# A helical minibinder against a Planctomycetia universal stress protein

An isoleucine on one helix of the target lay at the heart of this site, touched by both helices of the starting binder. The target was a universal stress protein from Planctomycetia, possibly a single domain of it, and the binder was 63 residues long. Nothing was measured experimentally: all structures and binding effects were computed predictions.

Target sequence: MKILLAIDGSHCSETAINEVCSRPWPPNTEVEVFTVIHATVPAVYDPFFVGFAIHAELLEEERKIAPQRADAAAKQIREARSDLTVSIKILEGSPKVLIVEEAERWGADLVLIGSHGYGPAKRFLLGSVSHAVVLHAPCSVEVVRNRLTQAATENTER

Starting binder: ESYLDRAYRIAKRIYRRIKRMLEAVEAAGGDDEVSREAKRILREMAKSARMNMAEIKRERAQQ

This is the structural model for those sequences.
Amino acid sequence: MKILLAIDGSHCSETAINEVCSRPWPPNTEVEVFTVIHATVPAVYDPFFVGFAIHAELLEEERKIAPQRADAAAKQIREARSDLTVSIKILEGSPKVLIVEEAERWGADLVLIGSHGYGPAKRFLLGSVSHAVVLHAPCSVEVVRNRLTQAATENTER
Amino acid sequence: ESYLDRAYRIAKRIYRRIKRMLEAVEAAGGDDEVSREAKRILREMAKSARMNMAEIKRERAQQ
Repeated sequence: MKILLAIDGSHCSETAINEVCSRPWPPNTEVEVFTVIHATVPAVYDPFFVGFAIHAELLEEERKIAPQRADAAAKQIREARSDLTVSIKILEGSPKVLIVEEAERWGADLVLIGSHGYGPAKRFLLGSVSHAVVLHAPCSVEVVRNRLTQAATENTER
Repeated sequence: ESYLDRAYRIAKRIYRRIKRMLEAVEAAGGDDEVSREAKRILREMAKSARMNMAEIKRERAQQ
């Protein structure tokens, strides 16, 4: 079985890594830890390209962080699951496009992704990346959510 | 450190660099046309950096 694990370092990504570690998988399951280097800043008044400079520095920092994040995730999975074959792939560009394209190229049977990236996690809506992946991926997509939401409703029971 | 925290830190670093350049031009004491235009440009760049910082801060406060 081929699992494309899409991570971005968010809390939802950590939950997705833990799902891989804790769930039974078929024999000879392969996991590709897939990370997209991406940077956005808000659109604002930008004379003399100051906003572009901020974007470029943020992107350069993401280029340094993304390999470390992918290595840490792969290490965590390998240490928990010696039965899994783990590889890493890092690309730079649009996550919405590249996750779908990598699932196609690699022949993934399952894409495992967090419900949200760095954006708001308080809404019941999918983040923009996970939404696009659900709609366009060539295989099954599993969206992993934080389980803390249900704890807030249990205070009324006795 | 969150992504928006890193974005804010980077924007603030660029703002401080622009401010230091402006201070250096001001300390040089020139009042010719080139010196006045350099100060005007650096002030506009500082404004742009502050507006980026404010917008990142607003997005951060929205969660």

The binder's first helix ran past the target's Ile54 and Leu58, presenting arginines to its Glu57, Glu61 and Glu62. The second helix met a target loop containing Pro42, Val44, Tyr45 and Phe48. Each variant made one replacement in the working design, the best binder up to that point, and was compared with it.

## I18T

Grafting I18T onto the working design loosened its predicted grip on the target. Ile18, on the first helix, had rested against the target's Val50, whereas the threonine variant could not be placed reliably. A smaller, polar side chain probably suited that hydrophobic partner less well.

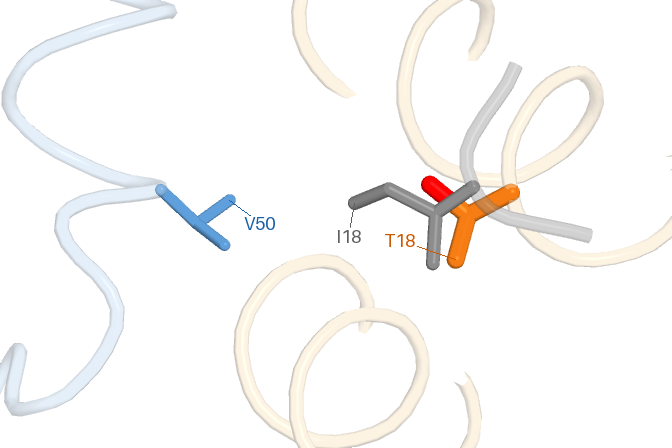
I18T beside the target's Val50, with the old side chain gray, the new one orange and target residues blue. The close-ups each come from a single predicted structure, whose polar contacts are dashed; the text counts only contacts that most of the models share.

## R6Y

Relative to the working design, R6Y seemed to strongly disfavor the modelled complex. Arg6, on the first helix, had formed salt bridges with the target's Glu61 and Glu62 and touched Ile65, despite the like charge of Arg69 nearby. No dependable structure emerged with tyrosine, but losing the positive charge was a likely cause.

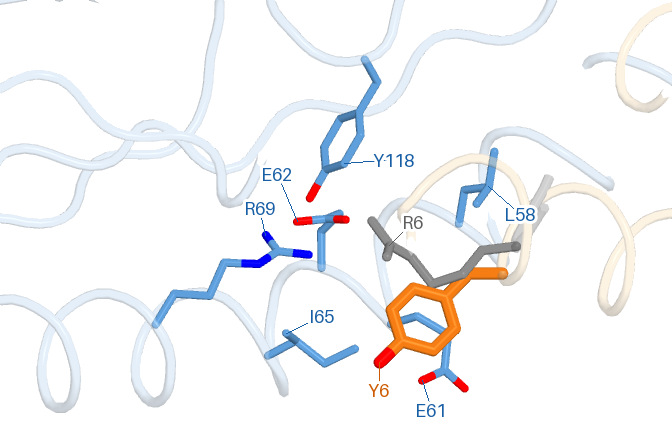
R6Y with the target's Glu61, Glu62, Ile65 and Arg69.

## M51F

With M51F swapped in, the binder was predicted to bind about as before. On the second helix, methionine had touched the target's Tyr45, and phenylalanine touched Val44 instead, apparently an even trade of hydrophobic contacts.

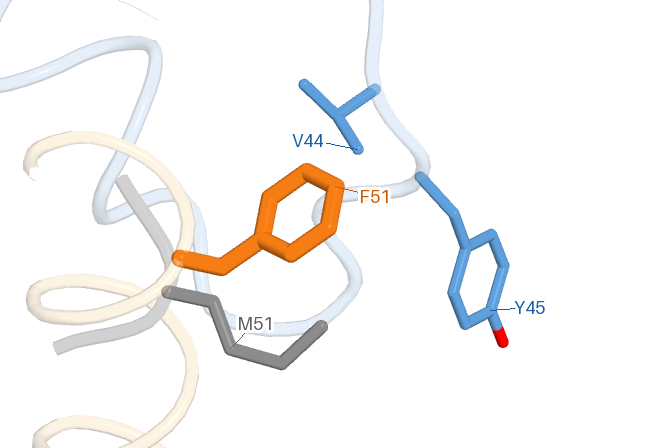
M51F with the target's Val44 and Tyr45.

## A7M

Adding A7M left the computed grip essentially unchanged. Ala7, on the first helix, had only grazed the target's Ile54 and Leu58, while methionine reached Val41, Pro42 and Leu58. Losses elsewhere may have offset this: the binder's Tyr3 left the target's Glu62, and its Ile18 and Met45 left the target's Val50.

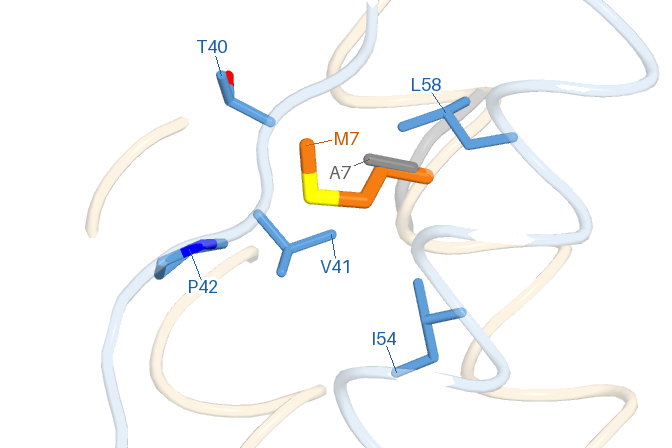
A7M with the target's Val41, Pro42, Ile54 and Leu58.

## A11Y

A11Y appeared to disfavor complex formation in the predictions. Ala11, on the first helix, had sat directly against the target's Ile54. The tyrosine variant's position was uncertain, possibly because the ring did not fit where a methyl group already made contact.

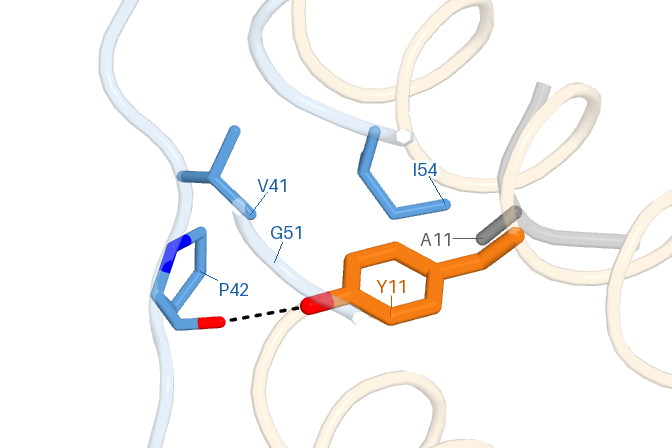
A11Y with the target's Val41, Pro42, Gly51 and Ile54.

## Q63E

Swapping in Q63E gave about the same expected affinity. The binder's terminal glutamine had brushed the target's Pro120, and glutamate brushed Tyr118 and Gly119, with no evident partner for its charge.

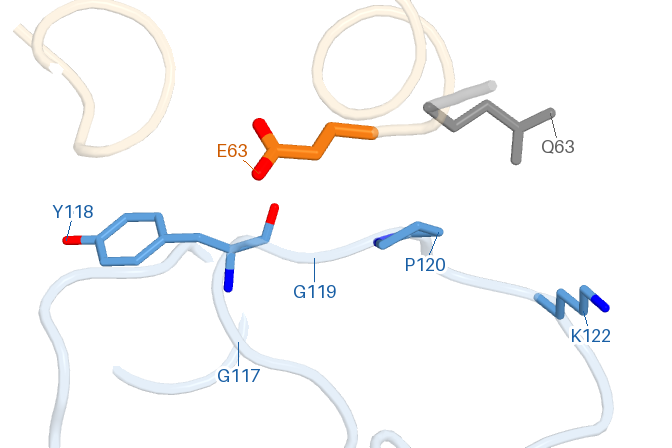
Q63E with the target's Tyr118, Gly119 and Pro120.

## S48Y

Grafting on S48Y made little difference to the predicted grip. Ser48, on the second helix, had hydrogen-bonded to the backbone of the target's Tyr45 and touched Val50. Tyrosine instead lay along the target loop from Tyr45 to Phe48, while the binder's Ile18 and Met45 also lost Val50. The wider loop contact seemed only to repay those losses.

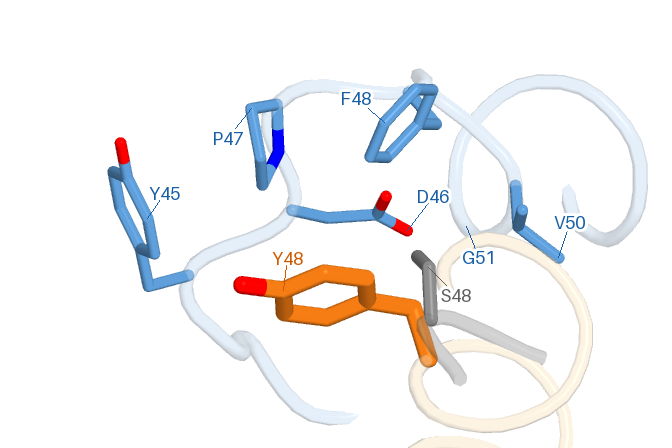
S48Y with the target's Tyr45, Asp46, Pro47, Phe48 and Val50.

## I10M

Compared with the working design, I10M was predicted to disfavor the complex heavily. Ile10, on the first helix, had nestled among the target's Ile54, Glu57, Leu58 and Glu61. Methionine yielded no trustworthy model, although its longer, unbranched chain may have fitted this space poorly.

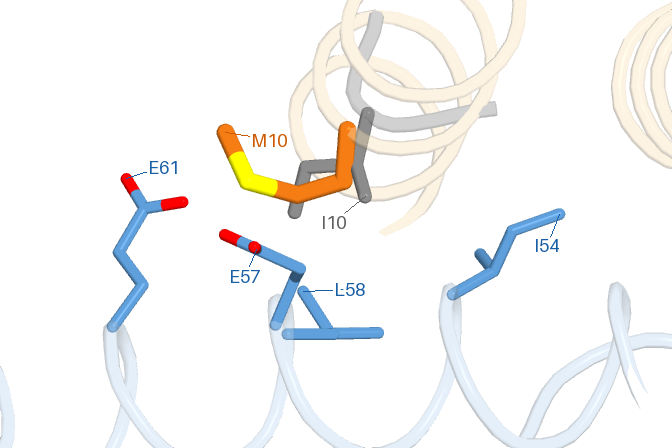
I10M with the target's Ile54, Glu57, Leu58 and Glu61.

## E59K

With E59K, the binder ended up much like the working design in computed affinity. Glutamate and lysine alike only skimmed the target's Pro42 from the second helix, so the charge reversal probably had little to act on.

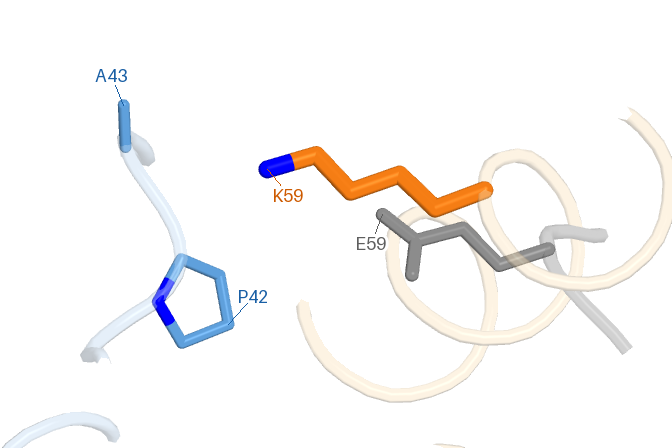
E59K with the target's Pro42 and Ala43.

## I10V

Introducing I10V greatly improved the predicted grip, and this variant became the working design. Valine kept isoleucine's contacts with the target's Ile54, Glu57 and Leu58 but withdrew from Glu61, which gained a salt bridge with the binder's Arg13. The binder's Ser48 also reached the target's Asp46, and its Met51 the target's Val44. Taken with I10M, this suggested that a short, branched side chain let the binder seat more closely.

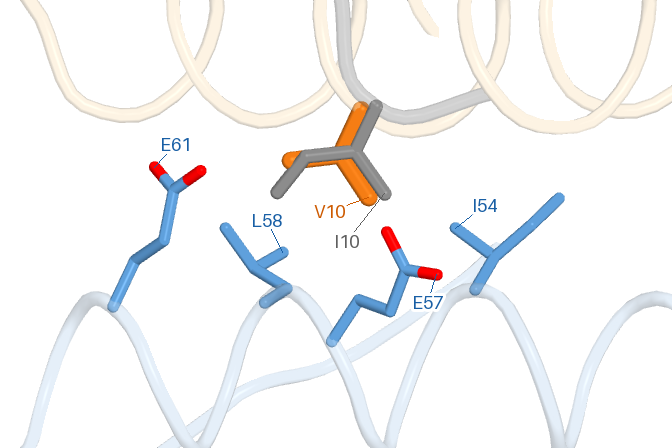
I10V with the target's Ile54, Glu57, Leu58 and Glu61.

## M45L

Relative to the new working design, M45L seemed to sharply disfavor the modelled complex. Met45, on the second helix, had spanned the target's Phe48 and Val50, but leucine kept only Phe48. The binder's Ile18 lost the target's Val50, its Ile41 lost the target's Phe48, and its Ser48 lost the backbone hydrogen bond. New contacts from the binder's Glu55 and Glu59 to the target's Val44 and Pro42, respectively, did not compensate. Methionine's reach and flexibility probably held this cluster together.

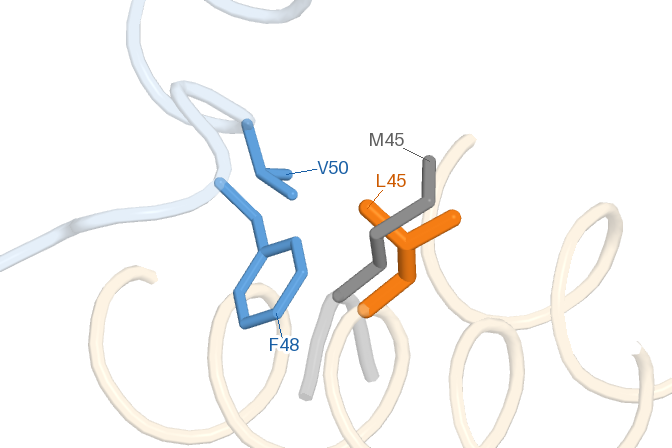
M45L with the target's Phe48 and Val50.

## L4R

Swapping in L4R produced a weaker predicted binder. Leu4, early in the first helix, had just grazed the target's Tyr118, and arginine hydrogen-bonded to that residue's backbone. However, the binder's Ser48 left the target's Asp46, and its Gln63 lost a hydrogen bond to the backbone of the target's Gly119. The new bond may have come at the cost of a shift in seating.

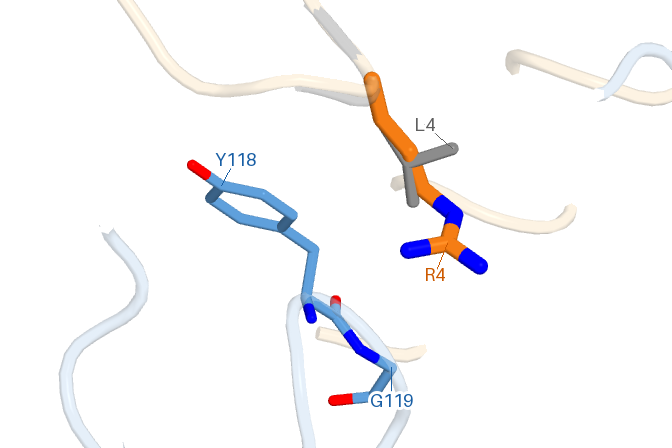
L4R with the target's Tyr118 and Gly119.

## E55N

Grafting on E55N loosened the computed grip considerably. In the working design, Glu55 on the second helix leaned against the target's Pro42. Asparagine touched Val44 instead, and the binder's Glu59 picked up Pro42. The Ser48 contact and Gln63 bond lost with L4R disappeared here too. Asparagine is shorter and less favorable in helices, but the contacts did not fully explain so large an effect.

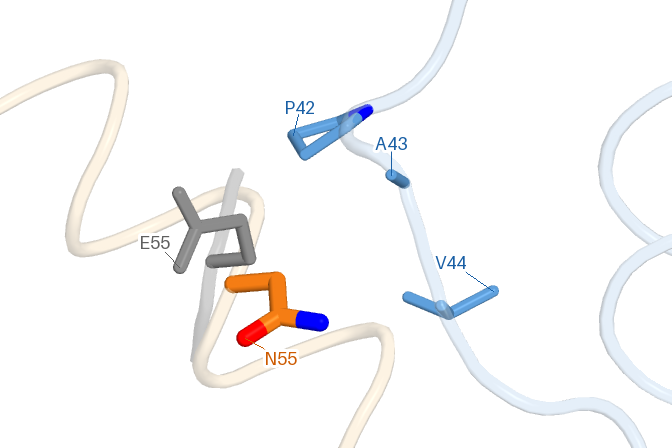
E55N with the target's Pro42, Ala43 and Val44.

## I14V

Against the working design, I14V was predicted to favor complex formation, and it was carried forward. Ile14, on the first helix, had touched the target's Ala53, Ile54 and Glu57, while valine touched only Ile54. The binder's Gln63 again lost its bond to the target's Gly119, suggesting that bond was dispensable. No new contact explained the gain; relief of crowding was one possibility.

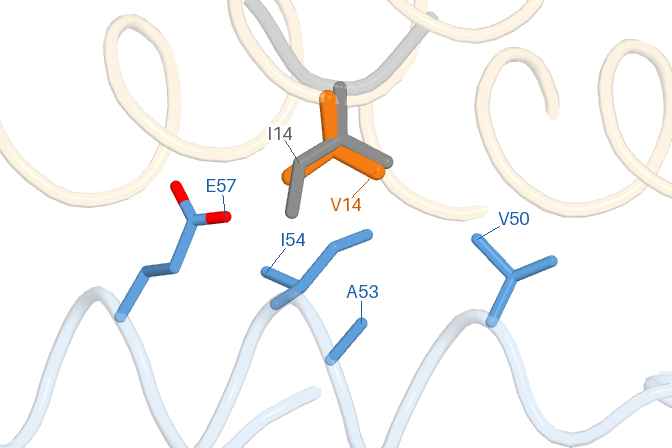
I14V with the target's Ala53, Ile54 and Glu57.

## E55I

With E55I in place, the binder was expected to bind far more weakly. Isoleucine touched the target's Pro42 just as glutamate had, but the binder's Ser48 lost both its bond to the target's Tyr45 backbone and its contact with Asp46. Both replacements of Glu55 thus disturbed Ser48, suggesting that glutamate indirectly helped position the second helix.

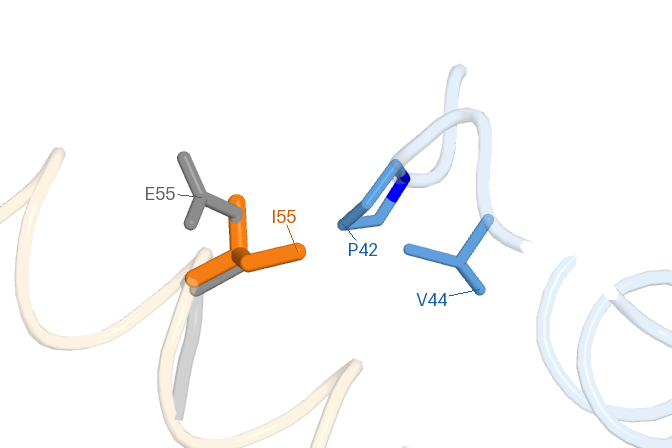
E55I with the target's Pro42 and Val44.

## N52Y

Adding N52Y tightened the predicted grip, and the variant became the working design. Asn52, on the second helix, had by then touched only the target's Ile54. Tyrosine kept that contact, extended to Val41, Pro42, Val44, Asp46, Val50 and Gly51, and hydrogen-bonded to Asp46. The binder's Val14 also reached the target's Ala53. The ring apparently filled a largely hydrophobic hollow between the target's loop and helix while finding a polar partner.

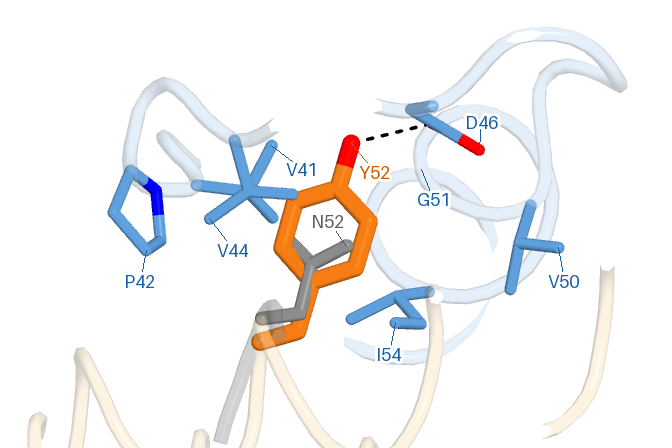
N52Y with the target's Val41, Pro42, Val44, Asp46, Val50, Gly51 and Ile54.

## L4F

Relative to the working design, L4F seemed to leave the modelled complex about equally favorable. Phenylalanine settled against the target's Tyr118, which leucine had only skimmed. As with arginine, closer contact at this edge brought no predicted benefit.

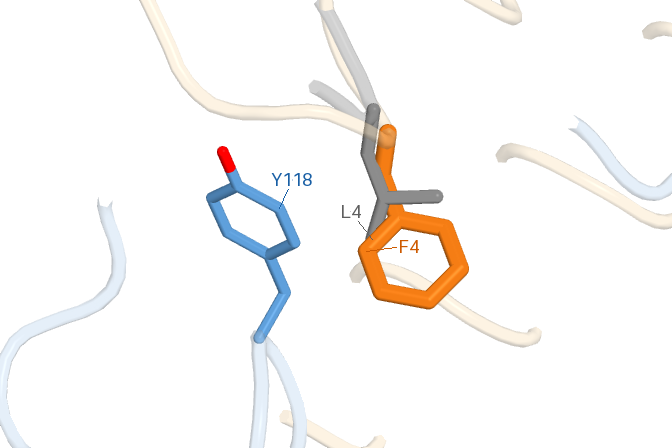
L4F with the target's Tyr118.

## A46L

Swapping in A46L left predicted binding roughly where it had been. Neither alanine nor leucine made lasting contact with the target from this second-helix position, so the added bulk presumably lay outside the interface.

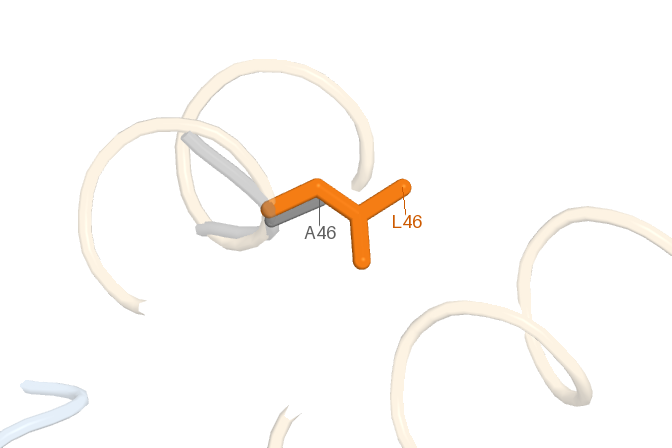
A46L, with no target residue near enough to be drawn.

## The resulting design

The best design combined I10V, I14V and N52Y. It was predicted to bind far better than the starting binder, and its interface was modelled with confidence.

Final binder: ESYLDRAYRVAKRVYRRIKRMLEAVEAAGGDDEVSREAKRILREMAKSARMYMAEIKRERAQQ

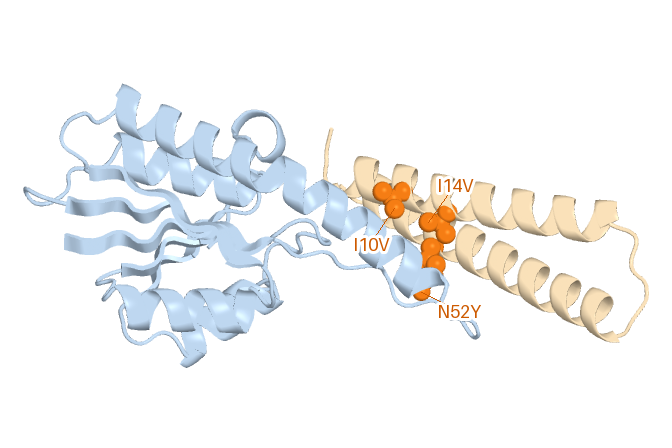
The final complex, with the target pale blue, the binder pale orange and side chains that differ from the start as orange spheres.

## What the target wanted from a binder

Along the target's helix, the predictions favored compact hydrophobic side chains facing Ile54: valine at binder positions 10 and 14, and alanine at 11. Around them, the binder's Arg6, Arg9, Arg13 and Arg17 paired with the target's Glu57, Glu61 and Glu62, although only Arg6 was tested. The binder's Tyr3, also untested, bonded to the backbone of the target's Thr40.

Toward the target's loop, the predictions favored tyrosine at binder position 52 to fill the hollow and bond to Asp46. They also favored keeping the binder's Ile18 against the target's Val50, its Met45 across the target's Phe48 and Val50, and its Glu55 beside the target's Pro42.

The replacements to avoid, by these predictions, were longer or bulkier residues at binder positions 10 and 11, loss of the charge at 6, arginine at 4, threonine at 18, leucine at 45, and asparagine or isoleucine at 55. Those tried at 7, 46, 48, 51, 59 and 63, like phenylalanine at 4, were tolerated without predicted gain.